# Nanobody variants against an archaeal PAS domain protein

A phenylalanine on a β-strand, with isoleucine and valine side chains for company, marks the site on this target, a PAS domain-containing protein from Archaea. A helix and polar loops complete the surface.

Target sequence, possibly one domain of the full protein: MAKQESKTQHEELIKGVYEQLKEVLEESKQAIYIYYDDTHKICNQRFASLLGYKSVEEWSAVNKPFTEAFVNDESQEILVTTYRNAMEDKIGSDIEVSWKKKTGESVRTKVIMVPISHNGELLALHFISKI

The starting binder is a nanobody (VHH): AVQLQASGGGFVQPGGSLRLSCAASGFTFSKYVMGWFRQAPGKEREFVSAIIVIVDASYYADSVKGRFTISRDNSKNTVYLQMNSLRAEDTATYYCAAKDFAEFSLRGGYDYWGQGTQVTVSS

The two are predicted to dock like this:
């Protein structure tokens, strides 16, 4: 009961955040993704394509731990640490991340991570560009 | 036309406080990143703080962290910079600026600028 209620609340959260940021996601020239947890995340098409996914839906449906699925080993610690600091301190950060594409190839990018709030919940908004 | 009007500058003793305001018009306020910059005589303009208005997310230059707070009031299309524990090196003309999300960067890319407001910190 409580688990099902939490899952529905999180699904409504990501839908609400998407609607709030829809124009930013569609109009930006950058790859963008928004992360709440491994099963509640969304991006624009530029980010899905950057990592070799056909669609936003295909990328969002990957339910593996985020860093195992998408992040090369050398960047996992900095991304997790930056995320934890952003959620705890509510500050923005600018780091470099080496991503793992669906094909197995790597791409290294700049990542601007900004903590955001929606209905009292914290999420991470990311703007991505190539180096 | 996009217009940004900064105000609230003045003279203050070291350790004092001021609050700057930037009233925005001519655009949908929530679609923008608002920033504060400052320029002292003979120095380059430098980033102070920014806020992503739609999500109320803010960040700061290292030199002002813990002393300055940026905030917004969506009903007035206004951002504020609360400046506490002011020091002589905070003396500058302060500018507010706005940018969209076409090519977001942490500190740059601002397309619209307001007139400056003078902050002077002196004993």
């Amino acid at each position: 009961m409580a688990k099902q209620e939490s899952k529905t609340q999180h699904e409504e959260l990501i839908k609400g955040v998407y609607e709030q940021l829809k124009e930013v996601l569609e109009e930006s020239k950058q790859a963008i993704y928004i992360y709440y947890d491994d099963t509640h995340k969304i991006c624009n098409q530029r980010f899905a394509s950057l990592l070799g996914y056909k669609s936003v839906e295909e990328w969002s449906a990957v339910n593996k731990p985020f860093t195992e699925a998408f992040v090369n080993d050398e960047s996992q610690e900095i991304l997790v640490t930056t995320y934890r600091n952003a959620m705890e301190d509510k500050i923005g950060s600018d780091i470099e991340v080496s991503w793992k594409k669906k094909t197995g190839e790597s791409v290294r990018t700049k990542v601007i991570m900004v903590p955001i709030s929606h209905n009292g919940e914290l999420l991470a908004l990311h703007f991505i560009s190539k180096i | 036309a996009v217009q940004l009007q900064a105000s609230g500058g003045g003279f203050v003793q070291p350790g004092g406080s001021l609050r700057l305001s930037c009233a925005a018009s001519g655009f949908t306020f929530s679609k923008y990143v608002m920033g504060w910059f400052r320029q002292a005589p003979g120095k380059e303009r430098e980033f102070v703080s920014a806020i992503i208005v739609i999500v109320d997310a803010s960040y700061y230059a290292d030199s002002v962290k813990g002393r300055f707070t940026i905030s917004r009031d969506n009903s007035k299309n206004t951002v504020y910079l609360q400046m506490n524990s002011l020091r002589a090196e905070d003396t500058a003309t302060y500018y507010c600026a706005a940018k969209d999300f076409a090519e977001f960067s942490l500190r740059g890319g601002y397309d619209y600028w307001g007139q400056g407001t003078q902050v002077t910190v002196s004993s």

Residues are numbered sequentially along each chain, without an antibody numbering scheme. All structures here are modeled, and every effect on binding is an estimate that no experiment has tested.

At the start, the binder's CDR2 loop lies against target Gln20, Leu21, Val114 and Ile116, while its CDR3 loop follows target residues 28 to 30 and reaches that phenylalanine, Phe127. Each design mutates the running best, initially this starting sequence.

Design 1. Lys31Tyr replaces a CDR1 lysine that forms a salt bridge with target Glu23, and Phe101Trp enlarges a CDR3 ring resting on target Val24 and Phe127. Following these mutations, predicted binding is greatly reduced, and both are dropped. The binder cannot be placed reliably, so there are no new contacts to read, and neither mutation can be blamed alone.

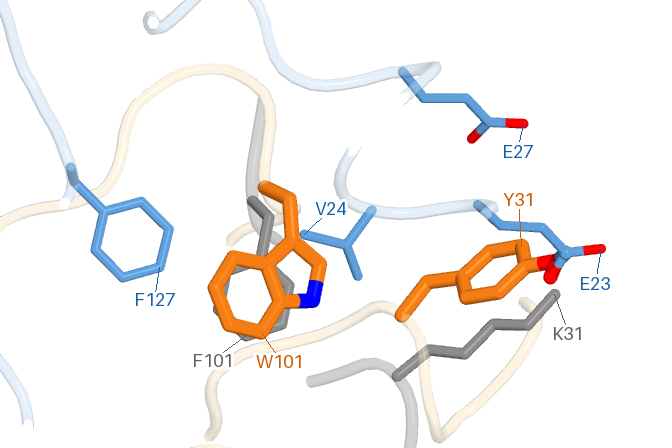
Lys31Tyr and Phe101Trp near target Glu23, Val24, Glu27 and Phe127, with old side chains gray, new ones orange and target residues blue. These views use one predicted model apiece and draw its polar contacts as dashes; the text follows the consensus of the predictions, so the two can differ.

Design 2. Ile54Lys puts a charge in CDR2, where the isoleucine touches target Gln20 and hydrogen-bonds to it through the backbone. With Ile54Lys, the binder is expected to bind less tightly. The lysine adds a bond to the backbone of target Gln20 and reaches Leu21, but binder Ile52 leaves target Val114. A long, charged side chain probably suits this partly nonpolar spot poorly, despite the added contacts.

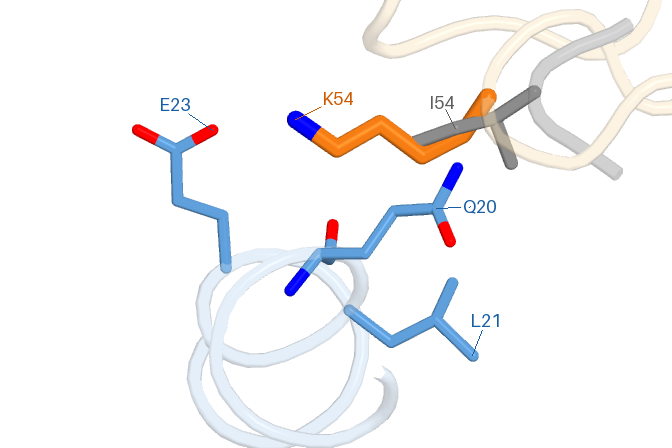
Ile54Lys beside target Gln20, Leu21 and Glu23.

Design 3. Ala57Met lengthens a CDR2 residue that sits against target Ile116. Predicted binding stays about where it was, and alanine is retained. The methionine meets target Lys90 and Pro115 instead, apparently an even trade.

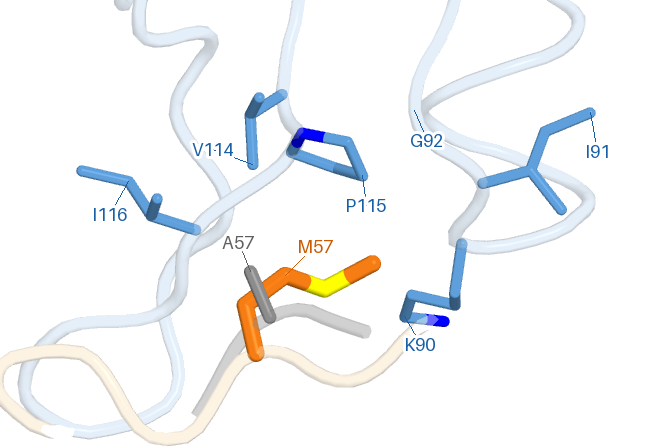
Ala57Met with target Lys90 to Gly92 and Val114 to Ile116.

Design 4. Phe104Thr removes a CDR3 ring that lies on target Ile112 and Phe127, at a position whose backbone bonds to target Gln30. Built from the running best, this variant is predicted to be the weaker binder. Threonine only grazes Gln30, and the binder shifts on the target. A small polar group probably cannot cover the hydrophobic patch as the ring does.

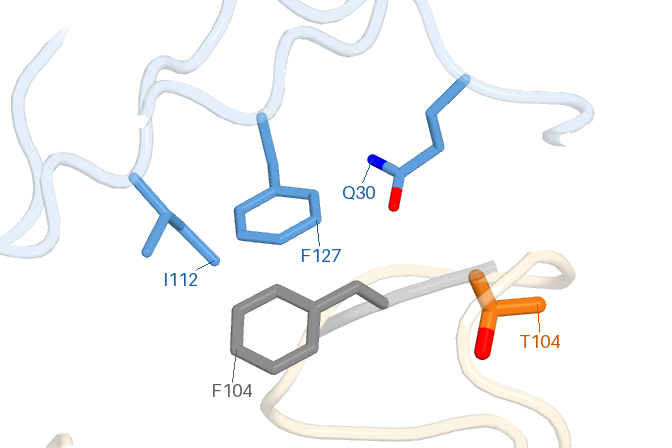
Phe104Thr with target Gln30, Ile112 and Phe127.

Design 5. Ile54Val trims one carbon from the side chain touching target Gln20. When it is modeled, the complex is stabilized, and this becomes the running best. Valine keeps the backbone hydrogen bond to Gln20 but no longer rests against it. The contacts do not explain the gain.

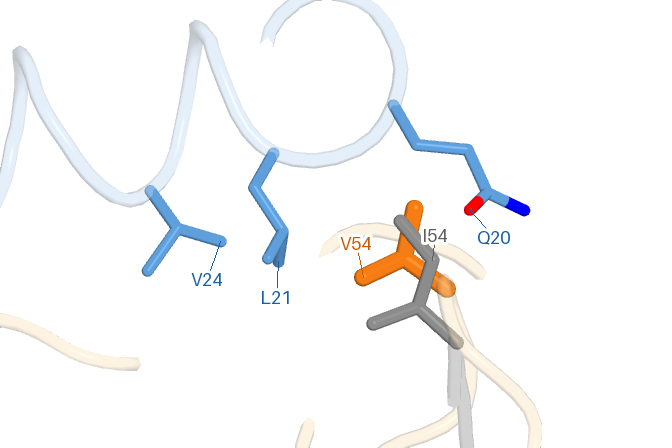
Ile54Val near target Gln20, Leu21 and Val24.

Design 6. Leu106Ser replaces a CDR3 leucine lying against target Gly92, Ser93 and Ile112. Following this mutation, predicted binding is enhanced, and the serine is carried forward. The binder settles into a new position, where Ser106 hydrogen-bonds to target Gln30, Ser129 and the backbone of Lys110. Binder Ile52 moves from target Val114 to Phe127, and binder Val54 and Val55 reach target Val24. A small polar residue may permit a fit that leucine obstructs.

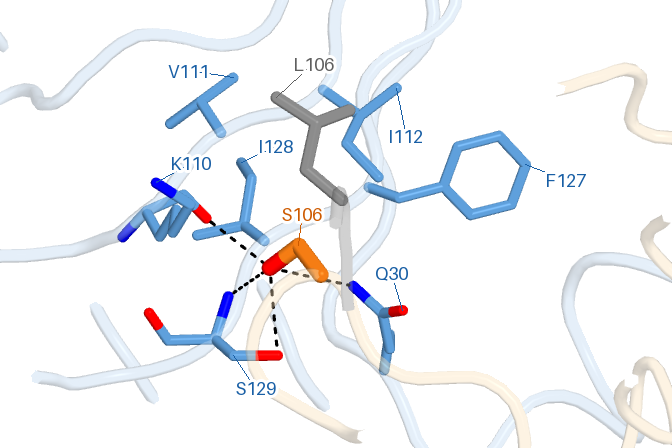
Leu106Ser among target Gln30, Lys110, Ile112 and Ser129, with the old binder superimposed on the new pose.

Design 7. Arg107Ser shortens a CDR3 arginine that stretches along target Lys110, Ser129 and Ile131 and bonds to the backbone of Lys130. With Arg107Ser, the binder is expected to hold less tightly, so arginine stays. Serine scarcely reaches this surface, suggesting that both the length and the hydrogen-bonding tip of arginine are useful.

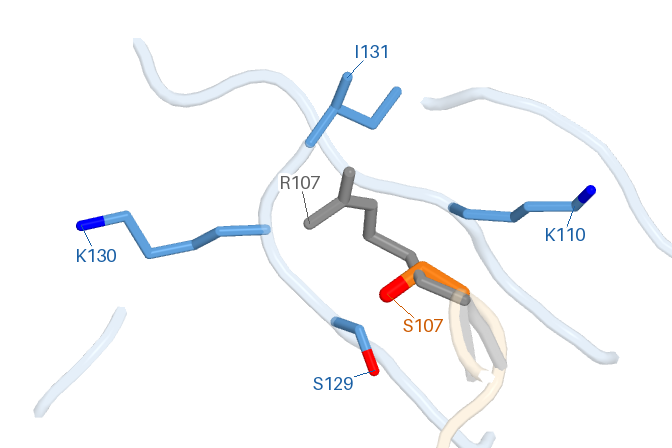
Arg107Ser beside target Lys110 and Ser129 to Ile131.

Design 8. Lys99Thr and Ala102Ser both alter CDR3, where the lysine has no lasting target contact and the alanine only brushes target Glu27, Ser28 and Lys29. Predicted binding goes up, and both mutations join the running best. Thr99 also lacks a steady partner, while Ser102 makes backbone hydrogen bonds with target Ser28 and Lys29. Binder Lys31 regains its salt bridge to target Glu23, and binder Ile52 returns to target Val114, although binder Phe101 leaves target Phe127. CDR3 may sit better against the target loop, but either mutation could be responsible.

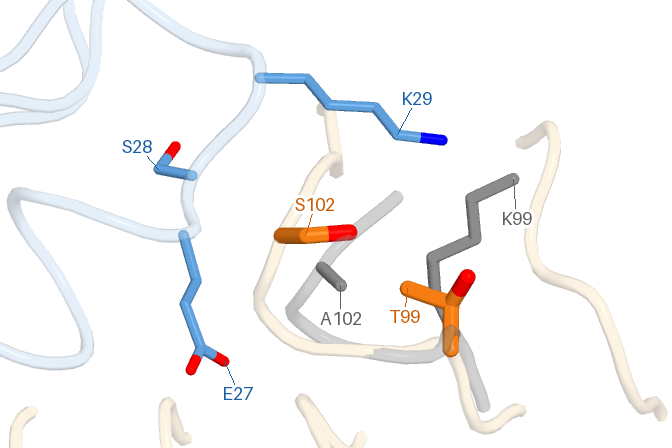
Lys99Thr and Ala102Ser with target Glu27, Ser28 and Lys29.

Design 9. Ser106Arg replaces a serine that, in the running best, now hydrogen-bonds to target Asp94. The variant is computed to be the weaker binder. Arginine forms no salt bridge with Asp94 and merely skims target Lys29 and Ser129. It is probably too long for the serine's place, and opposite charges help little unless geometry lets them meet.

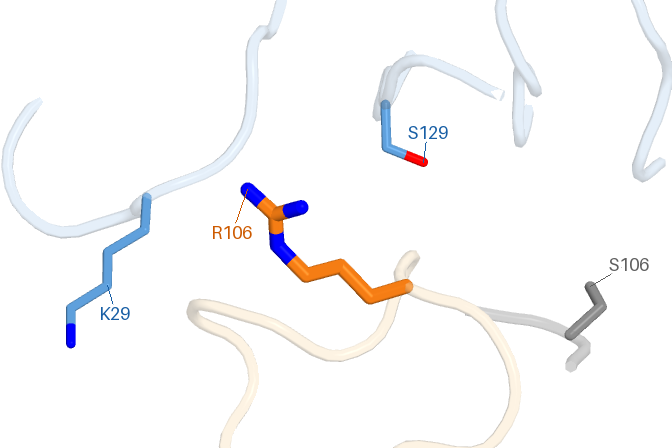
Ser106Arg near target Lys29 and Ser129, with the old binder overlaid on the new pose.

Design 10. Val54Asn makes the contact with target Val24 polar, and Phe104Val shrinks the side chain on target Ile112 and Phe127. When the pair is modeled, the complex is strongly destabilized. Asn54 hardly meets Val24, while Val104 keeps the ring's partners with less surface to offer them. Poorer hydrophobic burial is a likely cause, though the two effects cannot be separated.

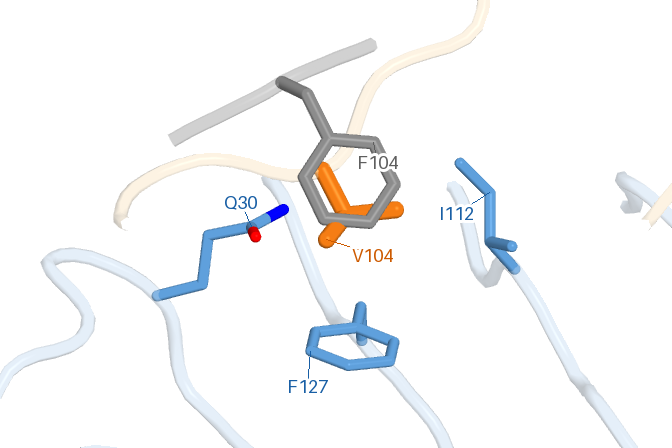
Phe104Val with target Gln30, Ile112 and Phe127.

Design 11. Tyr59Ser removes a CDR2 ring that spans target Gly92, Ser93, Asp94, Ile112 and Val114. Following the mutation, computed binding is sharply reduced. Serine has no stable target contact, and binder Tyr60 loses its backbone pairing with target Gly92. The ring seems both to cover the strands and to hold its neighbor in register.

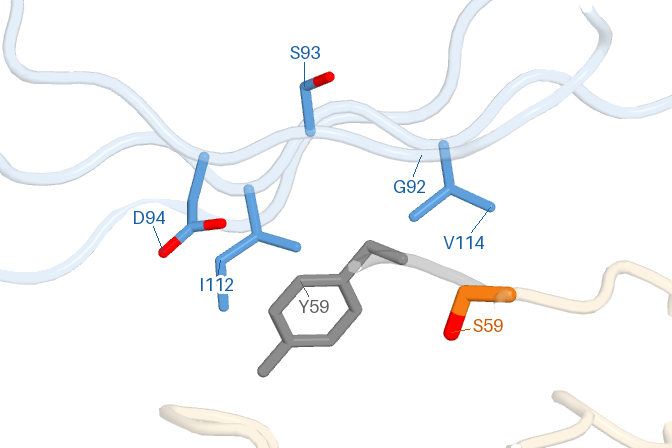
Tyr59Ser with target Gly92 to Asp94, Ile112 and Val114.

Design 12. Ser106Glu puts an acid in place of the serine bonded to target Asp94. With it, the binder is expected to bind far less tightly. Glutamate touches target Lys110 and Ile112 but brings its negative charge close to Asp94, and binder Ser102 loses its bond to target Ser28. Repulsion probably adds to the cost of extra bulk.

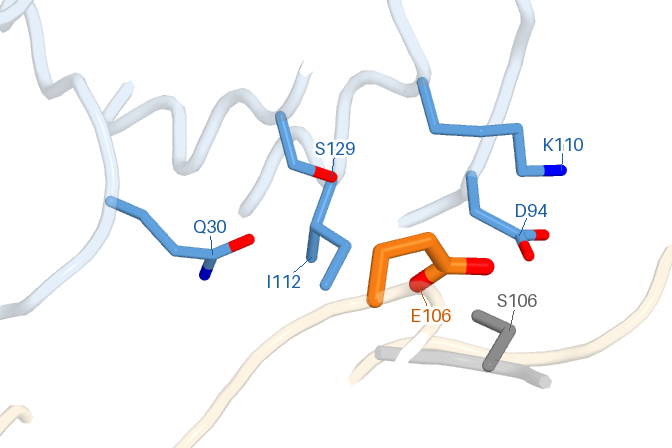
Ser106Glu among target Gln30, Asp94, Lys110 and Ile112, with the old binder superimposed on the new pose.

Design 13. Ser58Ile changes a CDR2 residue whose backbone pairs with that of target Gly92. What happens to predicted binding is that it goes down. The pairing survives, while binder Ile52 leaves target Val114 and binder Phe101 trades target Glu23 and Glu27 for Phe127. No local contact explains the loss; the branched side chain may alter the shape of CDR2.

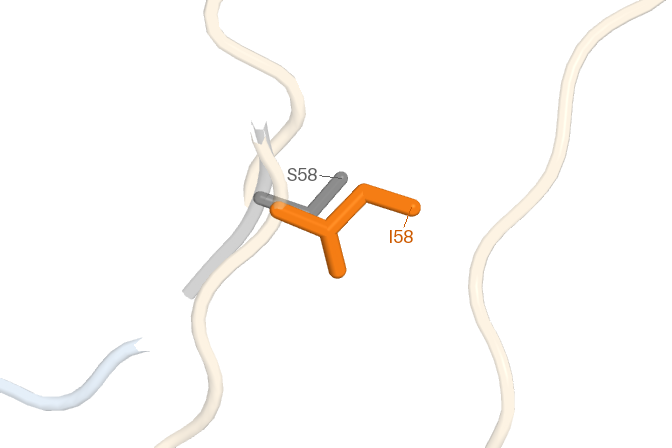
Ser58Ile, with no target residue near enough to be drawn.

Design 14. Phe101Arg replaces the ring now lying along the target helix at Glu23, Val24 and Glu27. Compared with the running best, this variant is predicted to be much the weaker binder. Arginine pairs with neither glutamate and ends up near the positive charge of target Lys29, while several hydrophobic CDR2 contacts disappear. Lost packing and repulsion probably both contribute.

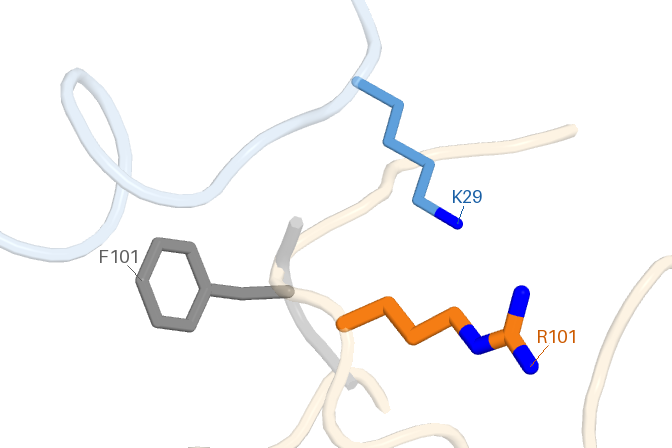
Phe101Arg near target Lys29, with the old binder overlaid on the new pose.

Design 15. Ala57Met enlarges the residue now touching target Val114, and Ser102Gln enlarges the one whose backbone bonds to target Ser28 and Lys29. When both are modeled, the complex is greatly destabilized. These contacts persist, with Met57 adding target Pro115 and Gln102 resting on target Glu27 and Ser28, so the contacts offer no explanation. The neutral result of Ala57Met in design 3 casts suspicion on glutamine, but that comparison uses an earlier running best.

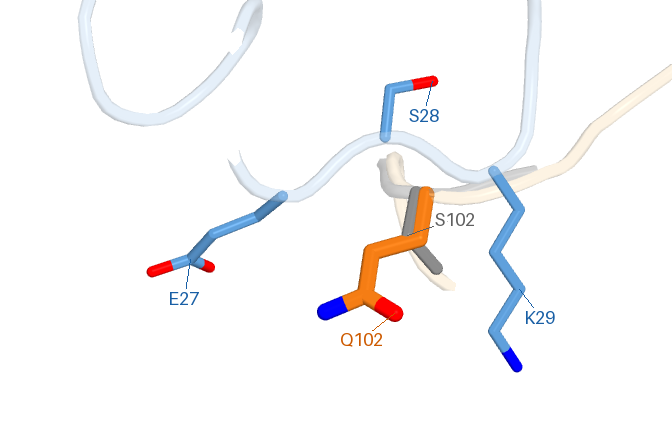
Ser102Gln beside target Glu27, Ser28 and Lys29.

Design 16. Tyr59Gln substitutes a flexible amide for the ring covering target Gly92 to Asp94, Ile112 and Val114. Following this mutation, predicted binding is much reduced. Glutamine reaches only Gly92 and Val114, and binder Tyr60 again loses its backbone pairing. Taken with Tyr59Ser, this suggests a need for a broad, flat side chain.

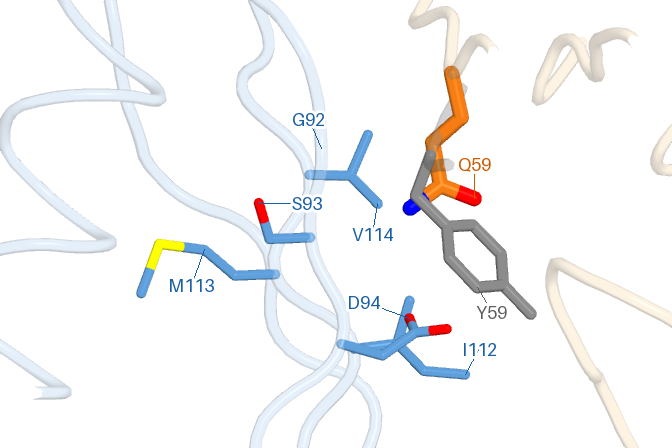
Tyr59Gln with target Gly92 to Asp94 and Ile112 to Val114.

Design 17. Ser106His exchanges the serine that bonds to target Asp94 for a polar ring. With histidine, the binder is expected to bind much less tightly. The new residue leans on target Lys110 and hydrogen-bonds to Ser129, but both it and binder Tyr59 are out of touch with Asp94. Its bulk may unsettle the surrounding interface.

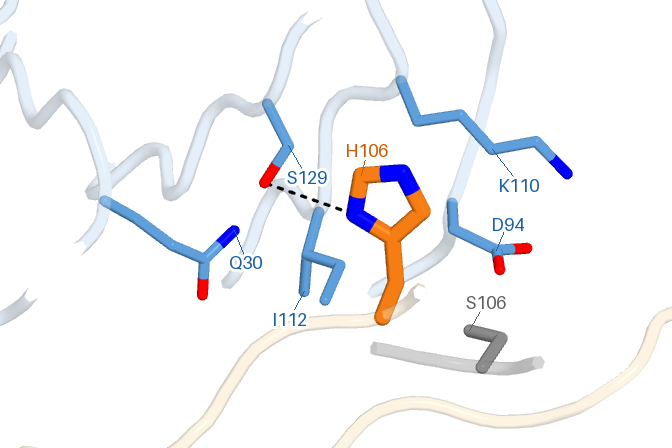
Ser106His among target Gln30, Asp94, Lys110, Ile112 and Ser129.

Design 18. Ser106Asp replaces the same partner of target Asp94 with a short acid. Predicted binding goes down, and serine stays. Aspartate touches target Lys110 and bonds to Ser129, while binder Ser102 loses its backbone bonds to target Ser28 and Lys29. Even modest extra size, combined with charge, may pull CDR3 out of register.

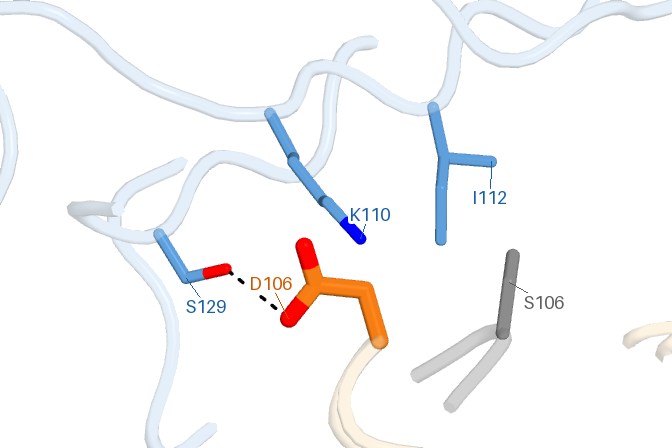
Ser106Asp with target Lys110, Ile112 and Ser129.

The best overall is design 8, which carries Ile54Val, Lys99Thr, Ala102Ser and Leu106Ser. Its interface is modeled with confidence, and it is predicted to bind far better than the start.

Its sequence is: AVQLQASGGGFVQPGGSLRLSCAASGFTFSKYVMGWFRQAPGKEREFVSAIIVVVDASYYADSVKGRFTISRDNSKNTVYLQMNSLRAEDTATYYCAATDFSEFSSRGGYDYWGQGTQVTVSS

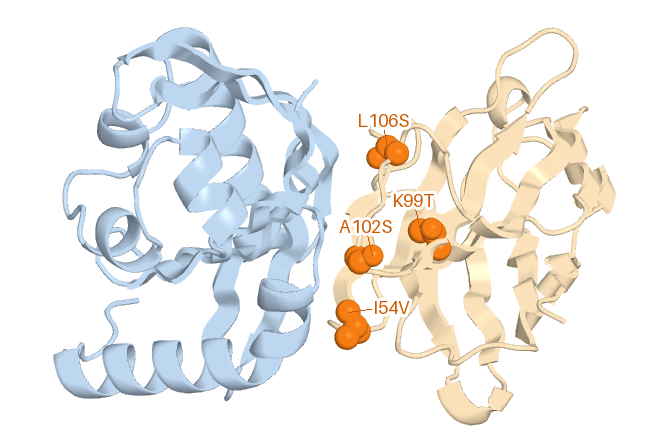
The whole final complex, with the target pale blue, the binder pale orange and side chains that differ from the start as orange spheres.

Against this target, the predictions favor an interface carried by three aromatic binder residues: Tyr59 across the strands around target Ser93 and Val114, Phe101 on the helix at target Val24, and Phe104 on target Ile112 and Phe127. Backbone hydrogen bonds accompany them, joining binder Ser58 and Tyr60 to target Gly92, and binder Ser102 and Phe104 to target residues 28 to 30.

Elsewhere on the binder, the predictions favor a compact hydrophobic valine at 54, small serines at 58 and 106, and the reach of arginine at 107. Serine at 102 is favored together with threonine at 99. They argue against replacing the rings with small, polar or charged side chains, putting lysine at 54, or adding bulk or charge at 106, especially histidine or a glutamate that approaches target Asp94.